# Fitting a Minibinder to an Alkyl Hydroperoxide Reductase Domain Protein

A phenylalanine sits in a loop at the very start of the target chain, offering an aromatic ring for a binder to pack against. The site continues across a histidine-bearing loop to a helix near the C-terminus. The target is the alkyl hydroperoxide reductase subunit C/thiol specific antioxidant domain-containing protein of Roseivirga echinicomitans.

Target sequence: MFFEQKTNSSILNVKDSLESVDHKIRFDSLLRAHNELAILRINDSNCGLCIEVELEEILSFKTKLGTNQIAVFATFKSERNLKLMTNGLSGSGIPIFTIDYGELKLPVDEVNAPYYFTINSNHIVNHTFVPIRGIKPLNESYFNAISHVFSSQSK

The starting design was a 93-residue minibinder that met this site with three helices.

Starting sequence: MTPYEILEKIIEKAKEKGIELSEENIIMLEAIAILAVLYRKQKDKKAKKETKKSLKEVLKAYKELIDEEDSKDVVKIGNEFLKEIEELLEEEE

Predicted starting complex, target first:
Amino acid sequence: MFFEQKTNSSILNVKDSLESVDHKIRFDSLLRAHNELAILRINDSNCGLCIEVELEEILSFKTKLGTNQIAVFATFKSERNLKLMTNGLSGSGIPIFTIDYGELKLPVDEVNAPYYFTINSNHIVNHTFVPIRGIKPLNESYFNAISHVFSSQSK
Amino acid sequence: MTPYEILEKIIEKAKEKGIELSEENIIMLEAIAILAVLYRKQKDKKAKKETKKSLKEVLKAYKELIDEEDSKDVVKIGNEFLKEIEELLEEEE
């Protein structure tokens, strides 16, 4: 029942060669440059409206806080549908990485909803967060707190 | 007490009293717990004050939502969680 808590401290096994869908950035380079990233995780089994809301939220987060320590991990059967769904992020500088089905197995996947987590340079997952739309300031509170944690880290 | 220890205490109390919490209720409590964890990680006084203010807005919104639950027992246990988190925020000052 504590899917978020059980997900924390997981070691995420992603390919070193993972490249953004626009071919402009490698995940290992992004993680090395920032030491820790906040990830929005979506897949095509999630509610489409829920995905749209969270894509708007992460764009607002980047725009308002000016952070580059963010990315999207997406699992979609159709590349065309992923492109259409994420079109609002075009030109934002938020990289989108495609993850194959079954490649990323976290306990929080049982919720079948978009979620956030942080991943550090040792590939350790923490701060897993499933947003609930009934509490309007929830996402903003999470993002503000994460940005302060990130700002306190020296590189 | 850590935020997750408070959460565990509340969930165990609900179980002992036969209070049924929905999956959505539990996810919501967990979301609040992670915000409290992040608050406690803040070392900069200004950032910590900002995070606390933001979290208090979330707790206020949560209270409005939980007070609308049909089950008086769910309302009571949810407000108990809220009180424990609020006390934790005041102790960290």
């Amino acid at each position: 029942m504590f899917f978020e808590q059980k997900t924390n401290s997981s070691i995420l096994n992603v390919k070193d060669s993972l490249e953004s869908v626009d071919h402009k950035i490698r995940f290992d380079s992004l993680l090395r440059a920032h030491n820790e990233l906040a990830i929005l995780r979506i897949n095509d089994s999630n509610c489409g409206l829920c995905i749209e809301v969270e894509l708007e939220e992460i764009l607002s987060f980047k725009t308002k806080l000016g952070t580059n320590q963010i990315a999207v991990f997406a699992t979609f059967k159709s590349e065309r549908n992923l492109k259409l769904m994420t079109n609002g992020l075009s030109g934002s500088g938020i990289p989108i990485f495609t993850i194959d089905y079954g490649e990323l197995k976290l306990p929080v996947d049982e919720v079948n909803a978009p979620y956030y987590f942080t991943i550090n340079s040792n590939h350790i997952v923490n701060h897993t967060f499933v947003p609930i739309r009934g509490i309007k300031p929830l996402n903003e509170s999470y993002f503000n707190a994460i940005s302060h944690v990130f700002s306190s880290q020296s590189k | 007490m850590t935020p997750y220890e408070i959460l565990e205490k509340i969930i165990e109390k609900a179980k002992e009293k036969g209070i049924e919490l929905s999956e959505e209720n539990i996810i919501m409590l967990e979301a609040i717990a992670i915000l409290a964890v992040l608050y406690r990680k803040q070392k900069d006084k200004k950032a910590k004050k900002e995070t606390k203010k933001s979290l208090k807005e979330v707790l206020k919104a949560y209270k409005e939502l939980i007070d609308e639950e049909d089950s008086k027992d769910v309302v009571k246990i949810g407000n108990e969680f809220l009180k424990e988190i609020e006390e934790l925020l005041e102790e960290e000052e």

Every structure and binding effect described here was computed, and none was measured. Each trial edited the baseline, meaning the best design so far, and was compared with it.

## The target's N-terminus and the edges of the site

Trial 1 made E30K in binder helix 2. The glutamate had packed against target F2 and E4 and hydrogen bonded to the backbone of E4 and Q5, although its charge lay close to that of E4. The variant was flagged as probably much looser than the baseline and was dropped. The lysine formed a salt bridge with E4, but the backbone hydrogen bonds disappeared, and binder I27 and Y62 lost hydrophobic contacts. The charge pairing apparently did not repay those losses in this setting.

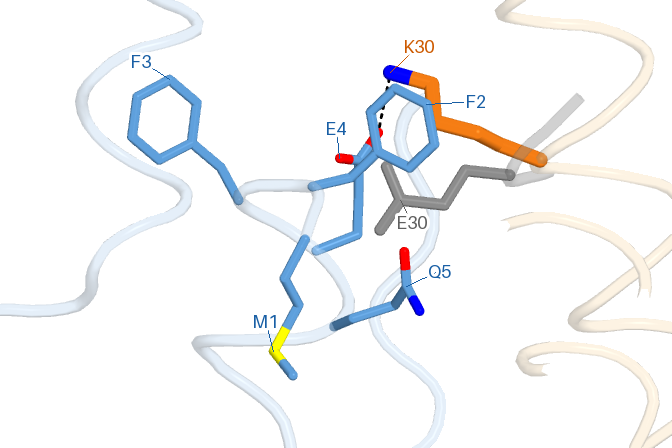
E30K beside target F2, E4 and Q5, with the old side chain in gray, the new one in orange and target residues in blue. In every panel, a dashed line is a polar contact in that particular model; the text follows the consensus of the predictions, so the two can differ.

Trial 2 combined Y4D + A47L. Binder Y4, in helix 1, had rested on target Q5, and A47, in helix 3, on target H148. Together the edits sharply reduced predicted binding and were discarded. No reliable bound structure emerged. Aspartate near target E4 might be repelled, or leucine might crowd H148, but the pair left the cause open.

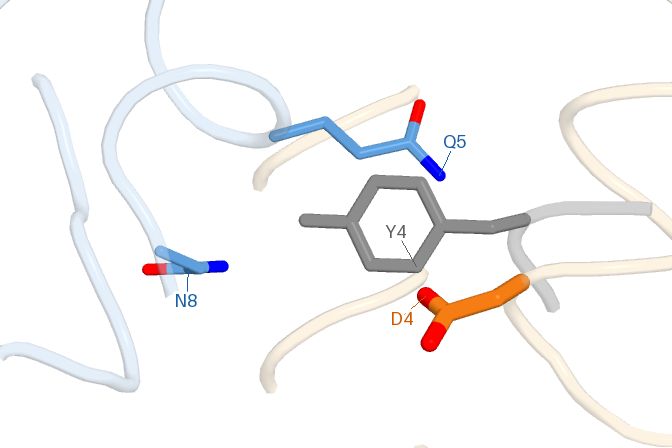
Y4D near target Q5 and N8.

## Helix 2 across the central surface

Trial 3 made E24Q + L35D in binder helix 2. E24 had only grazed target I132, whereas L35 had packed against L138, S141 and Y142. The variant was predicted to bind far less avidly than the baseline and was set aside. Its placement on the target was uncertain. Burying a carboxylate in a largely nonpolar patch is costly, making L35D the likelier cause, though it was not tested alone.

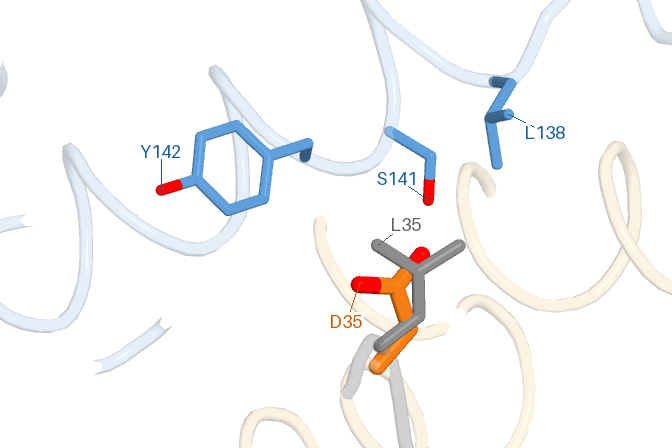
L35D near target L138, S141 and Y142, with the variant laid onto the earlier design's pose.

Trial 4 paired E30G + I34T. Binder E30 lay against target F2 and E4, and I34, a turn along the helix, against H127 and F129. The variant looked like a better binder in the prediction and became the baseline. Glycine barely reached the target, while threonine kept the H127 contact and hydrogen bonded to the backbone of T128. Binder L35 also gained contact with F129. Relief of the repulsion with E4 and the new hydrogen bond could each have helped.

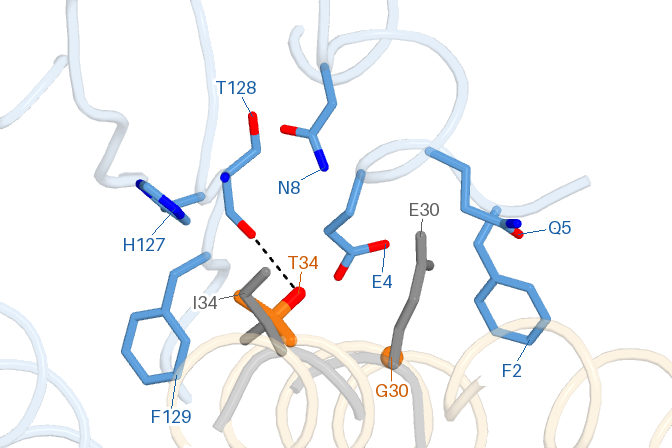
E30G + I34T with target F2, E4, H127, T128 and F129.

Trial 5 made E8K + L35F. Binder E8, in helix 1, had hydrogen bonded to target Q5, and L35 had packed against F129, S141 and Y142. The computed effect on binding was strongly negative, and neither edit was kept. Lysine lay against F2 without the Q5 bond, and phenylalanine retained only S141. The rigid ring may have fitted poorly where leucine had nestled against the target's aromatic residues, although the charge reversal could also have contributed.

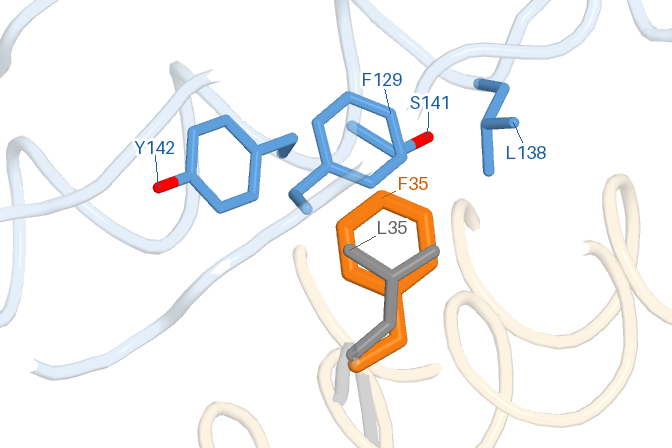
L35F among target F129, L138, S141 and Y142.

## The loop against the target's C-terminal helix

Trial 6 made Q42G in the loop after binder helix 2, where glutamine had hydrogen bonded to the backbone of target A145. The variant was flagged as probably looser, so the baseline stood. Glycine made no lasting contact. The loop probably benefited from a side chain that reached the target helix, and glycine may also have made it more flexible.

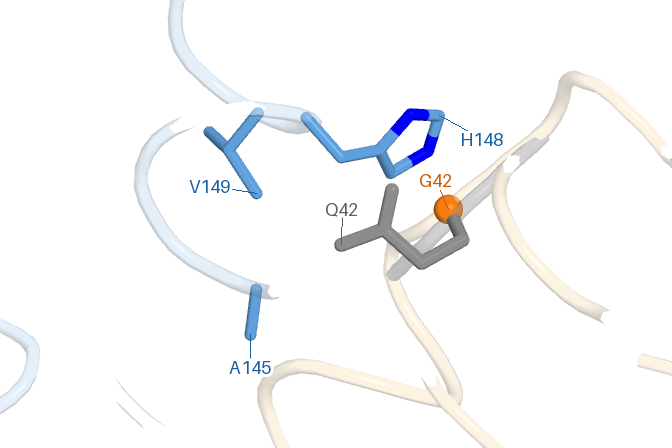
Q42G beside target A145, H148 and V149.

Trial 7 combined G30K + Q42I, replacing the binder glycine that skimmed target F2 and E4 and the glutamine bonded to A145. In this binder, the pair left predicted binding about the same and was not adopted. Lysine again formed a salt bridge with E4, and isoleucine packed against H148 and V149, while binder T34 lost its bond to T128. Gains and losses may have cancelled. Lysine at position 30 was therefore tolerable in some surroundings, despite trial 1.

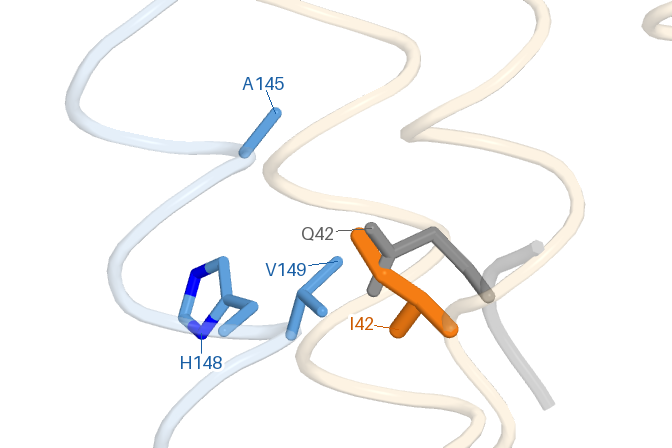
Q42I beside target A145, H148 and V149.

## The flanking helices and the central loop

Trial 8 made Y4F + A61G. Binder Y4 had packed against target E4 and Q5, and A61, in helix 3, had brushed I135. The variant was predicted to bind about as well as the baseline, which stayed in place. Phenylalanine added contact with F2, and glycine remained at the fringe of I135. Since glycine tends to destabilize helices, a cost at one position could have hidden a gain at the other.

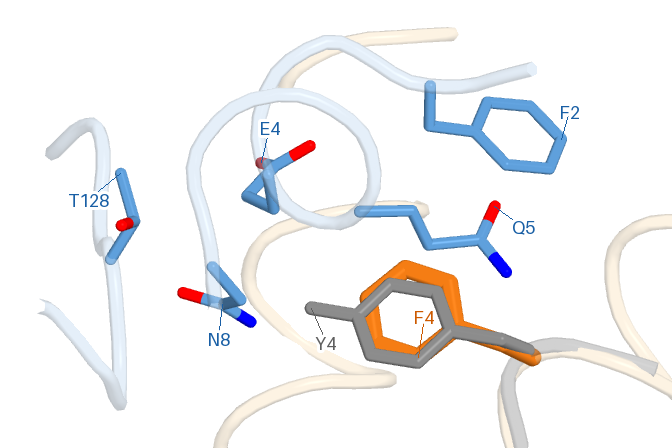
Y4F near target F2, E4 and Q5.

Trial 9 made M28F + A31E in binder helix 2. M28 had lain across target I132, I135 and L138, and A31 against F129. Computationally, the variant looked like a far worse binder and was rejected. No dependable bound structure was obtained. A stiff ring in place of flexible methionine, or a charge pressed against F129, could each have disrupted this hydrophobic surface.

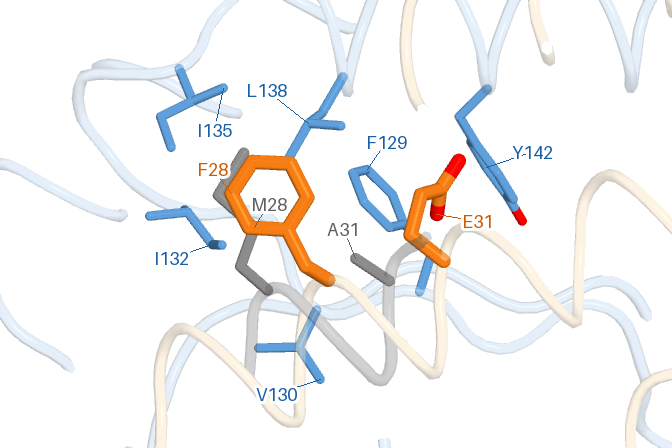
M28F + A31E facing target F129, I132, I135 and L138.

Trial 10 made Y4F alone, removing the hydroxyl from the binder ring that lay against target E4 and Q5. The predicted effect on binding was positive, and the variant became the baseline. Phenylalanine packed against F2 and Q5, suggesting that a less polar ring suited the target's own phenylalanine. The result also implied that A61G had offset this benefit in trial 8.

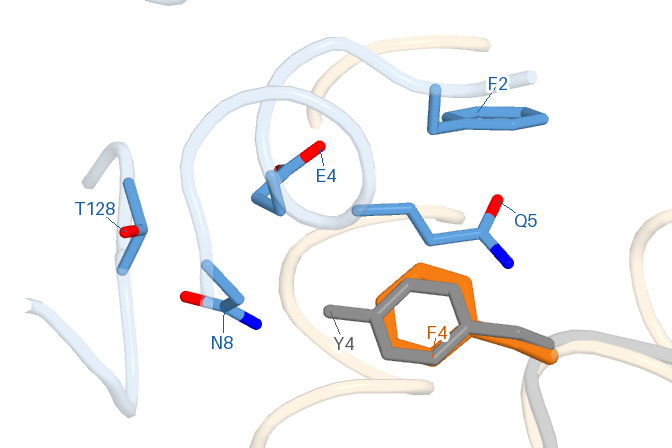
Y4F on its own, with target F2, E4 and Q5.

## Polar contacts around the rim

Trial 11 combined E8L + Q42N. Binder E8 had hydrogen bonded to target Q5, and Q42 to the backbone of A145. The variant was flagged as probably much looser and was not retained. Leucine found no stable partner, and the shorter asparagine only skimmed A145, H148 and V149. Giving up hydrogen bonds at both ends of the interface, with little packing in return, probably explained the decline.

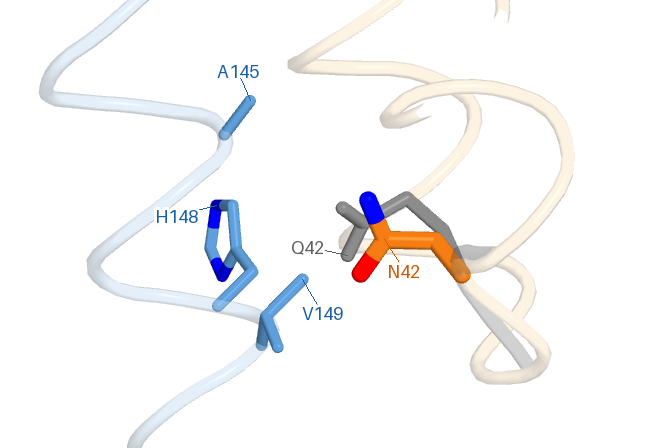
Q42N near target A145, H148 and V149.

Trial 12 made A47L + A61R in binder helix 3, where the alanines had packed against target H148 and lightly touched I135, respectively. The pair greatly reduced modelled binding and was abandoned. Both larger side chains packed against those same partners, but binder E50 lost its hydrogen bond to H148, M28 lost L138, and T34 lost H127. The added bulk may have pushed the binder out of register.

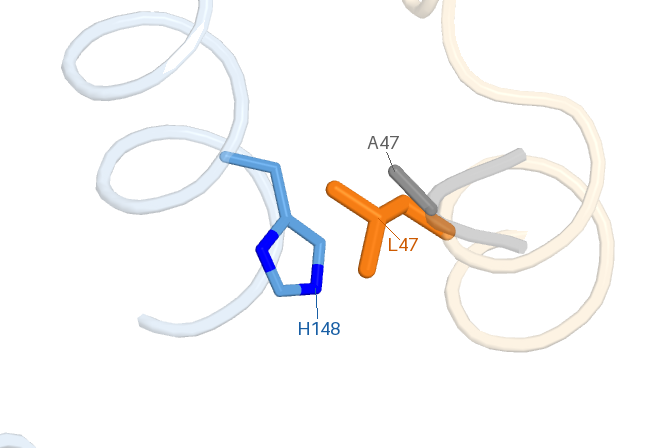
A47L against target H148.

Trial 13 paired L7A + K41E. Binder L7, in helix 1, had packed against target F2, and K41, in helix 2, had hydrogen bonded to H127. The variant was expected to bind more avidly and became the baseline. Both contacts survived. Binder E8 now packed against M1 and bonded to the backbone of F2, and L29 reached F2, although Q42 lost its bond to A145. Alanine may have let the target's N-terminus settle closer, and glutamate may have suited the histidine better, but their contributions were not separated.

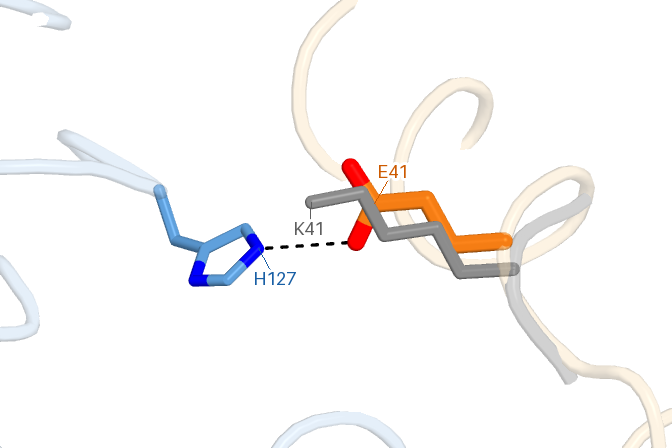
K41E beside target H127.

## The aromatic patches along helix 2

Trial 14 made L35T, shortening the binder side chain that packed against target F129, S141 and Y142. The variant looked like a much worse binder in the prediction, and leucine was kept. Threonine held only S141, and binder M28 lost L138. A small, polar residue probably left the aromatic patch underfilled. With the aspartate and phenylalanine variants, this suggested that both leucine's shape and its hydrophobicity mattered.

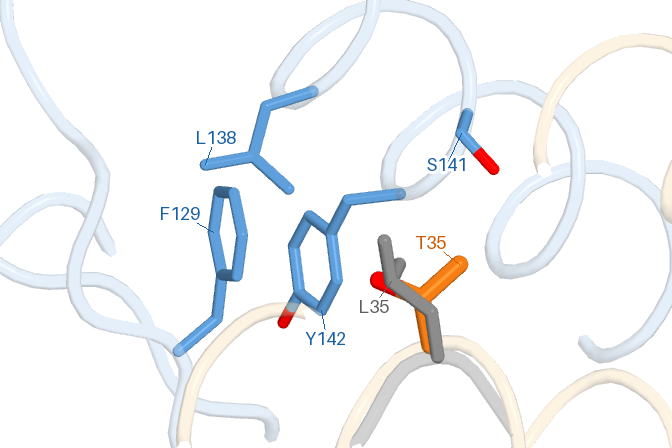
L35T among target F129, L138, S141 and Y142.

Trial 15 made G30V + E41L. Binder G30 had scarcely met target F2 and E4, and E41 had hydrogen bonded to H127. The predicted effect on binding was negative, and the baseline was unchanged. Valine packed against F2 and E4, but binder E8 lost its hold on M1, and leucine only grazed H127. Either a displaced N-terminus or the missing hydrogen bond could have been responsible.

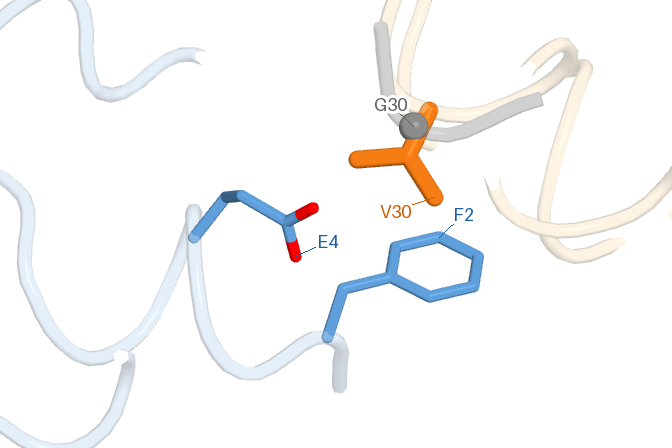
G30V beside target F2 and E4.

## What the target wants from a binder

The best design came from trial 13 and carried Y4F + L7A + E30G + I34T + K41E. It was predicted to bind far better than the starting design, with a confidently modelled interface.

Final sequence: MTPFEIAEKIIEKAKEKGIELSEENIIMLGAIATLAVLYREQKDKKAKKETKKSLKEVLKAYKELIDEEDSKDVVKIGNEFLKEIEELLEEEE

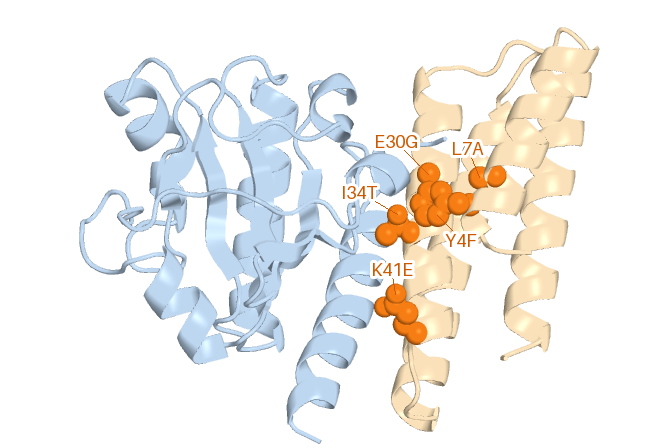
The final complex, with the target in pale blue, the binder in pale orange and side chains that differ from the start as orange spheres.

The predictions favored a hydrophobic center on binder helix 2. L35 against target F129 and Y142 had the clearest support, with M28, A31 and L38 packing around it. Target F2 was best accommodated by phenylalanine at binder position 4, in a design with small residues at 7 and 30. Favored polar partners were binder E8 for the target's N-terminal backbone, T34 for the T128 backbone, E41 for H127 and E50 for H148. Binder position 42 appeared to need a side chain long enough to reach the target helix.

The predictions argued against shrinking binder L35, placing charges on the central hydrophobic surface, enlarging the helix 3 alanines together, or surrendering hydrogen bonds at the rim without gaining packing. Apart from Y4F, Q42G, L35T and E30K, edits were tested only in pairs, so the preferences drawn from them remain tentative.